A phenylalanine in a surface loop sits at the heart of this site on D,D-heptose 1,7-bisphosphate phosphatase from Clostridia, and the starting nanobody reaches it with both CDR1 and CDR3. All structures here are predicted, and every effect comes from comparing computed interfaces rather than from measurement.

Target sequence: MQKAVFLDRDGVINDNKMPVNKPEDFIFFPWTFEAIKMLNNAGYPVFVVTNQGGIEMGHLTHEDLKNIHDQMLADFHRQNIFICDIAYCPHFQSKCECRKPAPGMLFKLAKKHHIDLKASYMVGDREVDMDAGRRAGCKTIKIGKPCKNADYTAKNLLDAAKIIISAS

Starting nanobody: QVKLQESGGGLVQPGGSLRLSCASSVPVSSISRMGWYRQAPGKQRELVAGILSDGDTSYADSVKGRFTISRDDAKNTVFLQMNSLTTEDTAVYYCNAYYGRRYLQPAYWGQGTQVTVSS

Modelled complex:
């Protein structure tokens, strides 16, 4: 089984000052490409786990999200940056097992890709990301202010990548 | 899905050479990136060399000028030629590939082959 890094999307990969409902709303942070390339080179497969409750709320469709992710992945591919898979939750208030802080998306990816969750990291900018990671048995890194369920605190994704490489 | 099999490891004296092979169950020309990683006892795994589908290569600073990665599409194999070996090169060497359809690129690993540089 392989170790991995699970990334939240909004506030980790891309700027989240405005809602992302179409590809042109998606703005990478300036450090995103370098950070993920560092993880790839360190031998960490990278996955994305994202709550997309805007779908249930009617702000975008599954097809809109597919278009956003297709463009994001195309931009990564042009830079020789590799994302193994993406899991998303379309729910907002409907009962489900996937919406963070529930660990369902992490379990799904780990089963599909044979991931050792105990040797893996969850990186996010919200408490729900840390809770989901902790419940899945991952080590957790909070971007921004520290919180209870974070094993590490990082300024941004590049800082988080450096922590992962050092701690390993 | 993708199977990677390393070979060519062994015991060699300092200053010597070895050639590692990584055979792939899929065409190596279709793999987005193949790479060699190594892990010495008590140390972190590190990328040694990589080759992209377009043939572009990259190397860790510690091996530049001594190691060469290459690809043989007909044999579905990637090679690592290791020259001027030192005891610091002693490690288990792993083959790695990023391979998938469209832009999603799962990672695959071989089982590893031991390289020991000792007088």
């Amino acid at each position: 089984m392989q170790k991995a890094v699970f990334l939240d999307r909004d506030g980790v990969i891309n700027d989240n000052k405005m809602p992302v409902n179409k590809p042109e709303d998606f703005i990478f942070f300036p450090w995103t490409f370098e950070a993920i390339k560092m993880l790839n080179n360190a031998g960490y497969p990278v996955f994305v786990v994202t709550n997309q409750g805007g779908i249930e709320m009617g702000h975008l469709t599954h097809e809109d999200l597919k278009n956003i992710h297709d463009q994001m992945l195309a931009d990564f591919h042009r830079q020789n940056i590799f994302i193994c898979d993406i899991a998303y939750c379309p729910h907002f208030q409907s009962k489900c097992e996937c919406r963070k802080p529930a660990p369902g998306m992490l379990f799904k990816l780990a089963k599909k890709h044979h991931i050792d969750l105990k040797a893996s990291y969850m990186v996010g900018d919200r408490e729900v990301d840390m809770d989901a990671g902790r419940r899945a048995g991952c080590k957790t890194i909070k971007i921004g202010k520290p919180c209870k369920n974070a094993d590490y605190t990082a300024k941004n994704l590049l800082d988080a990548a450096k922590i992962i490489i050092s701690a390993s | 899905q993708v199977k990677l099999q390393e070979s060519g490891g062994g015991l060699v004296q300092p200053g010597g050479s070895l050639r590692l092979s990584c055979a792939s169950s899929v065409p190596v020309s279709s793999i987005s990136r193949m790479g060699w990683y190594r892990q010495a006892p008590g140390k972190q795994r590190e990328l040694v060399a990589g080759i992209l589908s377009d043939g572009d290569t990259s190397y860790a600073d510690s091996v530049k000028g001594r190691f060469t990665i290459s690809r043989d599409d007909a044999k579905n194999t990637v090679f690592l030629q290791m020259n001027s070996l030192t005891t610091e090169d002693t490690a288990v060497y792993y083959c790695n590939a990023y391979y998938g359809r469209r832009y999603l690129q799962p990672a695959y690993w071989g089982q590893g082959t031991q390289v020991t540089v000792s007088s």

Numbering runs sequentially along each chain, with no antibody scheme, which makes that phenylalanine Phe82. Each trial modifies the reference, meaning the best design so far.

## Trial 1: L104F

Leu104 in CDR3 rests against the target's Leu73 and the stretch from Ile83 to Ile86. With L104F, the binder ends up binding far worse in the prediction. The ring keeps most of those neighbours but loses Ile83, and binder Ala107 leaves target Pro45. The spot probably suits a smaller, aliphatic side chain.

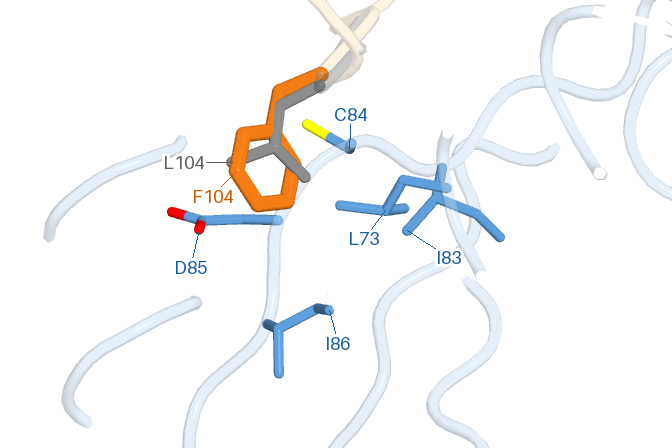
L104F, with the old side chain gray, the new one orange, and target Leu73 and Ile83 to Ile86 blue. Only one of the repeated predictions is pictured each time, with dashes for its possible hydrogen bonds; only those that persist from model to model count as bonds in the text.

## Trial 2: R102T

Arg102 in CDR3 only grazes target Asp70. For R102T, the computed call is far worse. The nanobody can no longer be placed reliably, a result that so faint a contact does not explain.

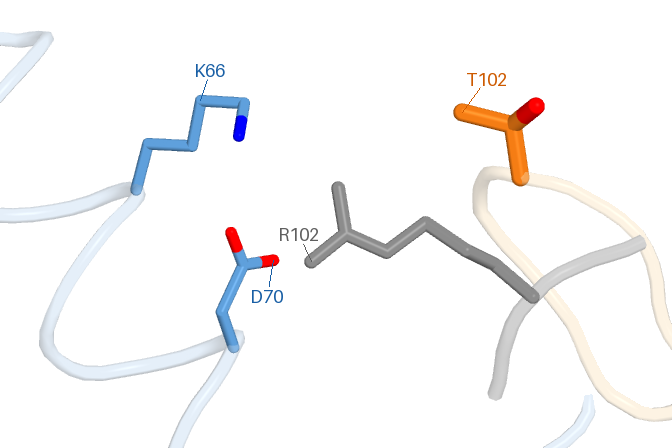
R102T laid onto the reference pose, near target Lys66 and Asp70.

## Trial 3: Y98F

Tyr98 in CDR3 lies against target Asn40 and Phe82. With Y98F, predicted affinity rises, and this becomes the reference. Without its hydroxyl, the ring meets target Pro45, Phe82 and Cys84. Binder Arg33 now hydrogen-bonds to the target backbone at Asn40 and Asn41, while binder Tyr37 gives up its bond to Asn40. The gain may reflect this local resettling more than any penalty on the hydroxyl itself.

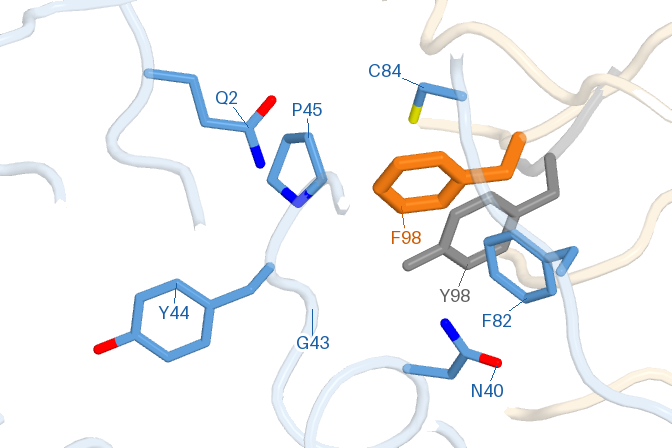
Y98F among target Asn40, Pro45, Phe82 and Cys84.

## Trial 4: Y103A+L104N

In CDR3, Tyr103 covers the target helix at Leu73, Ala74 and His77, while Leu104 spans target Leu73 and Ile83 to Ile86. With both replaced, the binder is predicted to bind far worse. It finds no dependable pose, plausibly because a methyl and a polar amide cover this largely nonpolar patch poorly. The two effects cannot be separated.

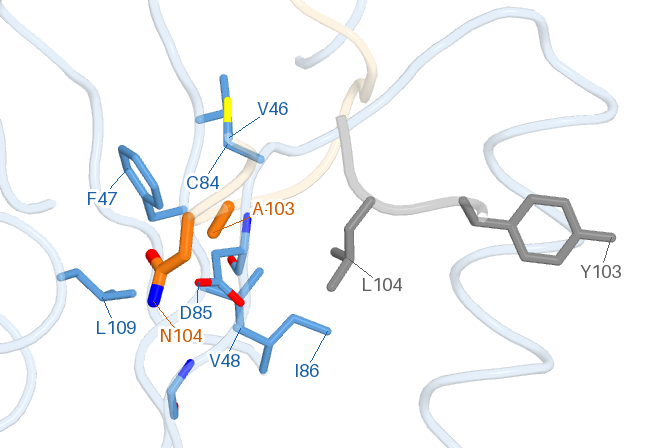
Y103A+L104N laid onto the reference pose, near target Val46 to Val48 and Cys84 to Ala87.

## Trial 5: S32A

Ser32 in CDR1 touches target Phe82. The computed call on S32A is far worse. Placement of the nanobody becomes uncertain, although only a hydroxyl is gone and it made no hydrogen bond to the target. The contacts offer no explanation.

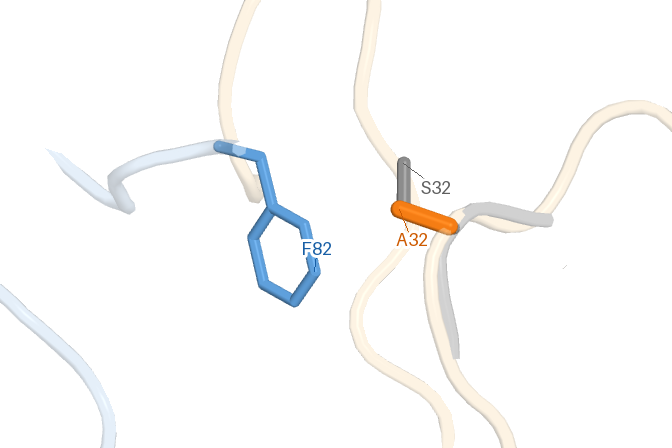
S32A laid onto the reference pose, beside target Phe82.

## Trial 6: Q105M

Gln105 in CDR3 leans on target Phe82 and makes a backbone-to-backbone hydrogen bond with Ile83. With Q105M, predicted affinity falls sharply. Methionine keeps both interactions, but the pose shifts and binder Arg33 and Tyr37 rearrange their bonds around target Asn40 and Asn41. A polar tip may matter here, though the local contacts do not show why.

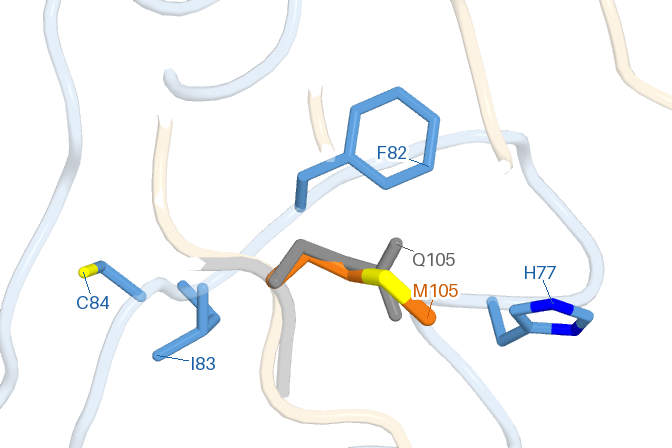
Q105M with target His77, Phe82, Ile83 and Cys84.

## Trial 7: S58Q+F98K

Ser58 in CDR2 hydrogen-bonds to target Asn41, and binder Phe98 sits among target Pro45, Phe82 and Cys84. As for S58Q+F98K, modelled binding ends up far worse. No convincing pose emerges. Putting a charge among nonpolar groups is likely costly, and glutamine may be too long to keep serine's bonds, so either could be responsible.

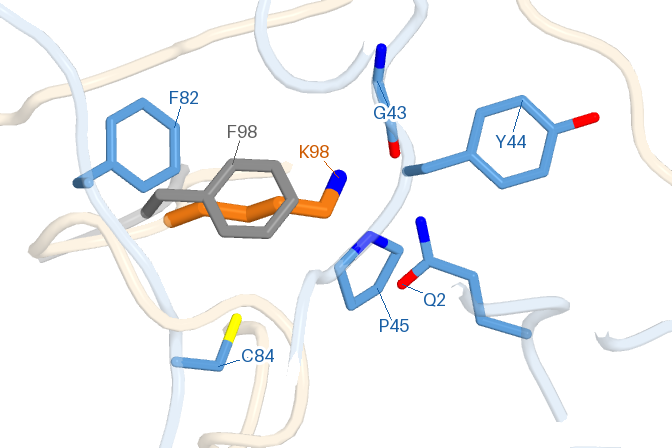
F98K laid onto the reference pose, near target Pro45, Phe82 and Cys84.

## Trial 8: A107L

Ala107, late in CDR3, just brushes target Gln2. For A107L the computed call is better, and it joins Y98F in the reference. Leucine reaches target Gly43 and Pro45, and its backbone hydrogen-bonds to Gln2. The pose shifts, with binder Tyr37 taking over from Arg33 at the backbone of target Asn40 and Asn41. Leucine probably fills space that alanine left open.

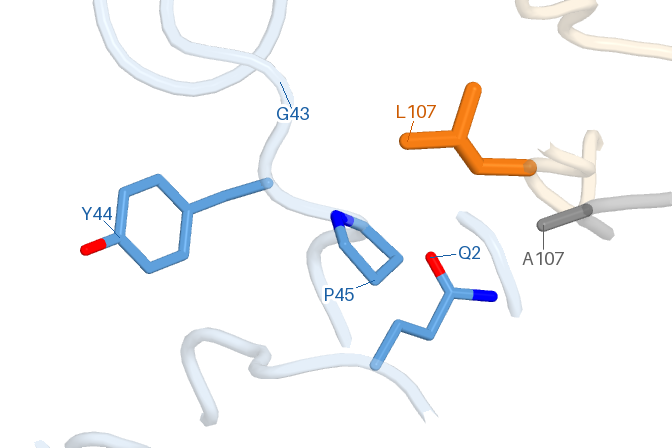
A107L with target Gln2, Gly43, Tyr44 and Pro45.

## Trial 9: P106M

Pro106 in CDR3 contacts target Cys84. With P106M, predicted affinity falls. Yet methionine keeps Cys84 and adds target His113, and binder Leu104 picks up target Ile83. Contacts alone do not account for the loss; perhaps proline's rigidity helps hold the loop in shape.

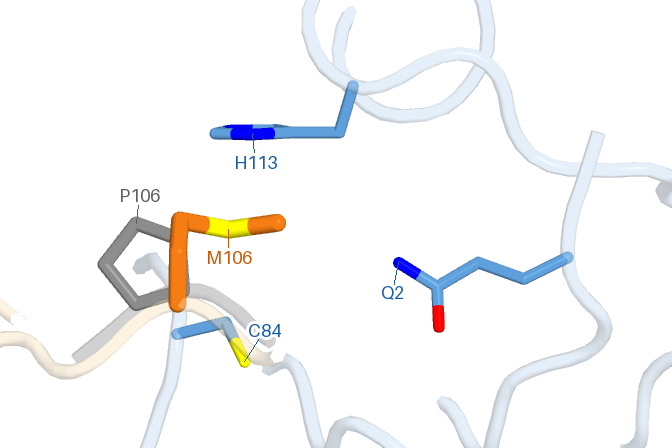
P106M with target Gln2, Cys84 and His113.

## Trial 10: F98Y+R102K

Binder Phe98 now lies against target Asn40 and Phe82, while binder Arg102 has no lasting partner on the target. With this pair, the binder is predicted to bind about as well as before, so the reference stands. Tyr98 adds a hydrogen bond to the Asn40 backbone, possibly just repaying the cost of taking its hydroxyl out of water. Lys102 keeps the charge and likewise finds no regular partner.

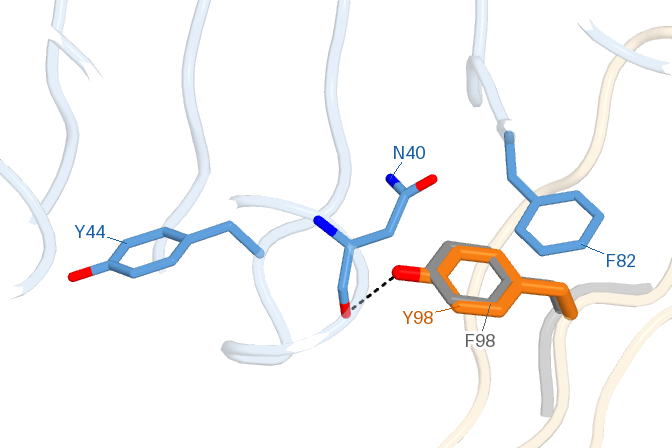
F98Y with target Asn40, Tyr44 and Phe82.

## Trial 11: L52I+F98Y

Leu52 in CDR2 touches target Asn80, and binder Phe98 again starts against target Asn40 and Phe82. The computed call is no real difference, and neither substitution is kept. Ile52 retains Asn80, and Tyr98 makes the same backbone bond. Both swaps look tolerated, though opposing effects could cancel.

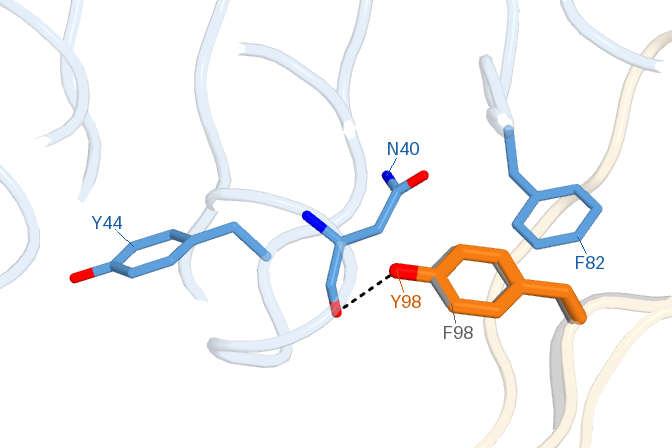
F98Y from the L52I+F98Y variant, with target Asn40, Tyr44 and Phe82.

## Trial 12: L107R

Binder Leu107 covers target Gly43 and Pro45, with its backbone bonded to Gln2. With L107R, predicted affinity drops steeply. The nanobody loses its well-defined position, presumably because a long, charged side chain is ill suited to this small nonpolar surface.

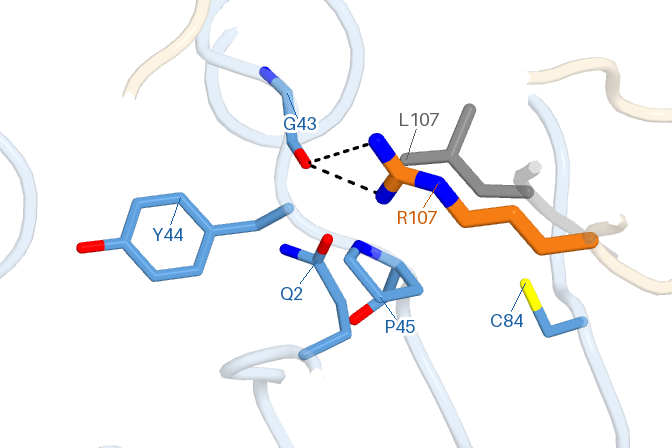
L107R laid onto the reference pose, near target Gln2, Gly43 and Pro45.

## Trial 13: L107F

The same leucine, over target Gly43 and Pro45, now becomes phenylalanine. The binder ends up far worse in predicted binding. The ring reaches target Gly43, Tyr44 and Pro45, but the Gln2 bond disappears, binder Pro106 leaves target Cys84, and binder Arg102 approaches the similarly charged target Lys66. The extra bulk seems to disturb how CDR3 seats.

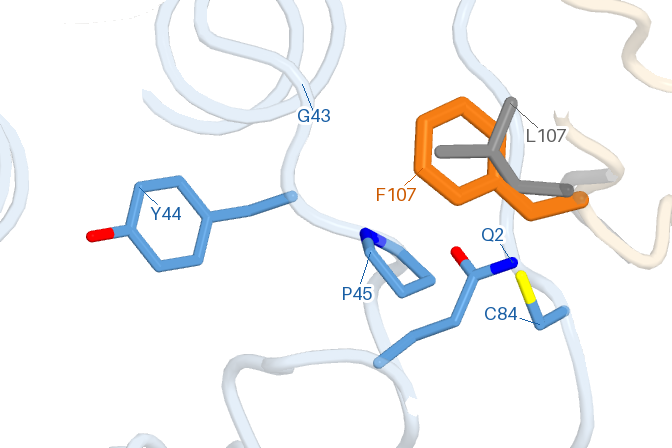
L107F with target Gln2, Gly43, Tyr44, Pro45 and Cys84.

## Trial 14: S32A+Q105Y

Binder Ser32 and Gln105 both touch target Phe82, and Gln105 pairs its backbone with target Ile83. The computed call is better, and both substitutions enter the reference. Those interactions persist, and Tyr105 adds a hydrogen bond to target His77. Since S32A alone did badly in an earlier reference, tyrosine, with its ring and polar tip, is the likelier source of the gain, but no variant isolates it.

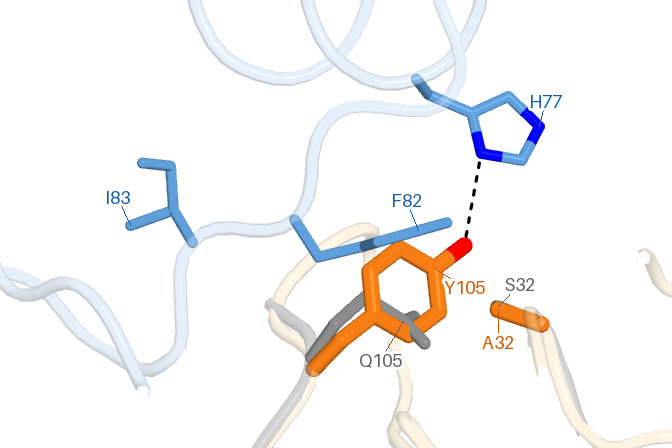
S32A+Q105Y with target His77, Phe82 and Ile83.

## Trial 15: L104I

Binder Leu104 now rests on target Leu73, Cys84 and Asp85. With L104I, predicted affinity stays about where it was, and leucine is retained. Isoleucine trades Cys84 for target Ile86, suggesting that aliphatic character and size matter more than where the chain branches.

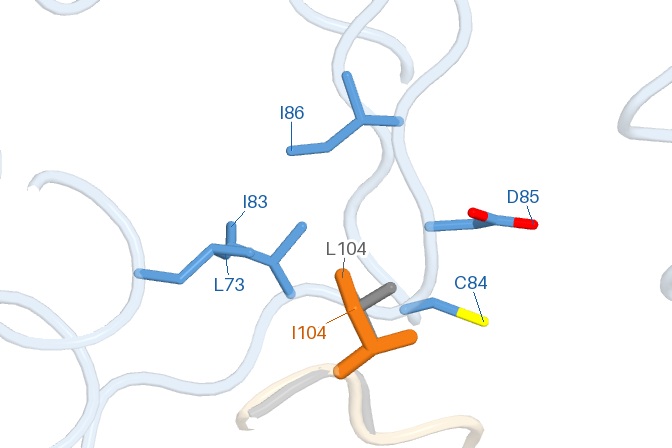
L104I with target Leu73 and Ile83 to Ile86.

## Trial 16: Y103P

Binder Tyr103 lies along target Leu73, Ala74 and His77. As for Y103P, modelled binding ends up worse. Proline reaches only Leu73, and binder Arg33 replaces Tyr37 at the backbone of target Asn40 and Asn41. Lost coverage of the helix is the likely cause, perhaps with some backbone strain.

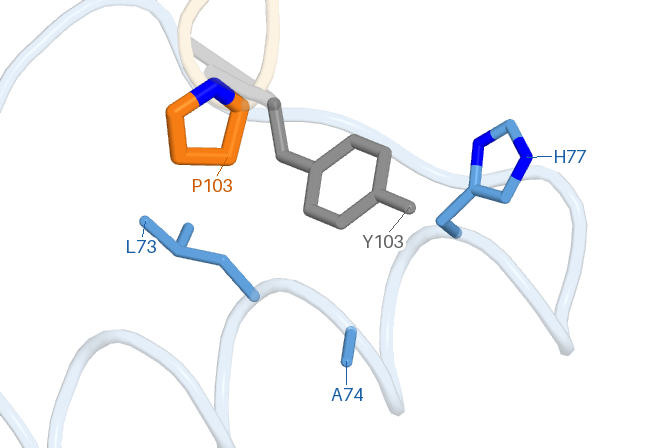
Y103P with target Leu73, Ala74 and His77.

## The final design

The best design carries S32A+Y98F+Q105Y+A107L. It is predicted to bind far better than the start, with a confidently modelled interface.

Final nanobody: QVKLQESGGGLVQPGGSLRLSCASSVPVSSIARMGWYRQAPGKQRELVAGILSDGDTSYADSVKGRFTISRDDAKNTVFLQMNSLTTEDTAVYYCNAFYGRRYLYPLYWGQGTQVTVSS

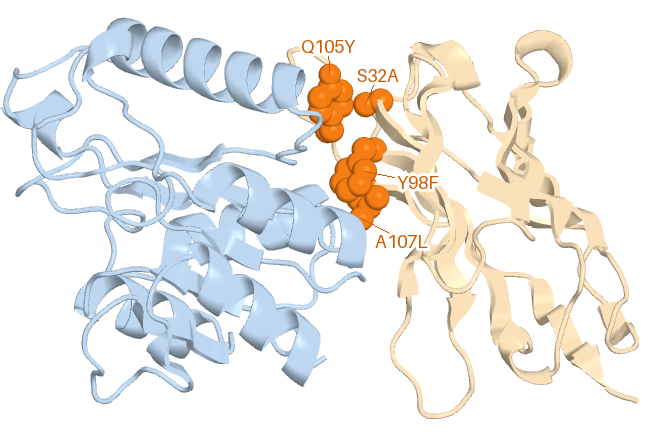
The final complex, with the target pale blue, the binder pale orange, and the side chains changed from the start as orange spheres.

## What this target wants

The predictions favor a CDR3 that brings rings to target Phe82 and nonpolar cover to either side. At binder position 105, that means tyrosine, tested only alongside Ala32, which bonds to target His77 and keeps the backbone pairing with Ile83. Position 98 suits phenylalanine, with tyrosine apparently comparable once Leu107 is present. The target helix favors Tyr103, with leucine or isoleucine beside it at 104. Binder Pro106 suits target Cys84, and Leu107 fits target Gly43 and Pro45. Binder Arg33, Tyr37 and Gln44, never varied, supply hydrogen bonds around target Asn40, Asn41 and the C-terminus.

The predictions disfavor phenylalanine at 104 or 107, arginine at 107, methionine at 105 or 106, and proline at 103. Lys98 and Asn104 are suspect, though each appears only in a pair. Lightly engaged positions also deserve care: Thr102, or Ala32 on its own, is enough to unsettle the modelled complex.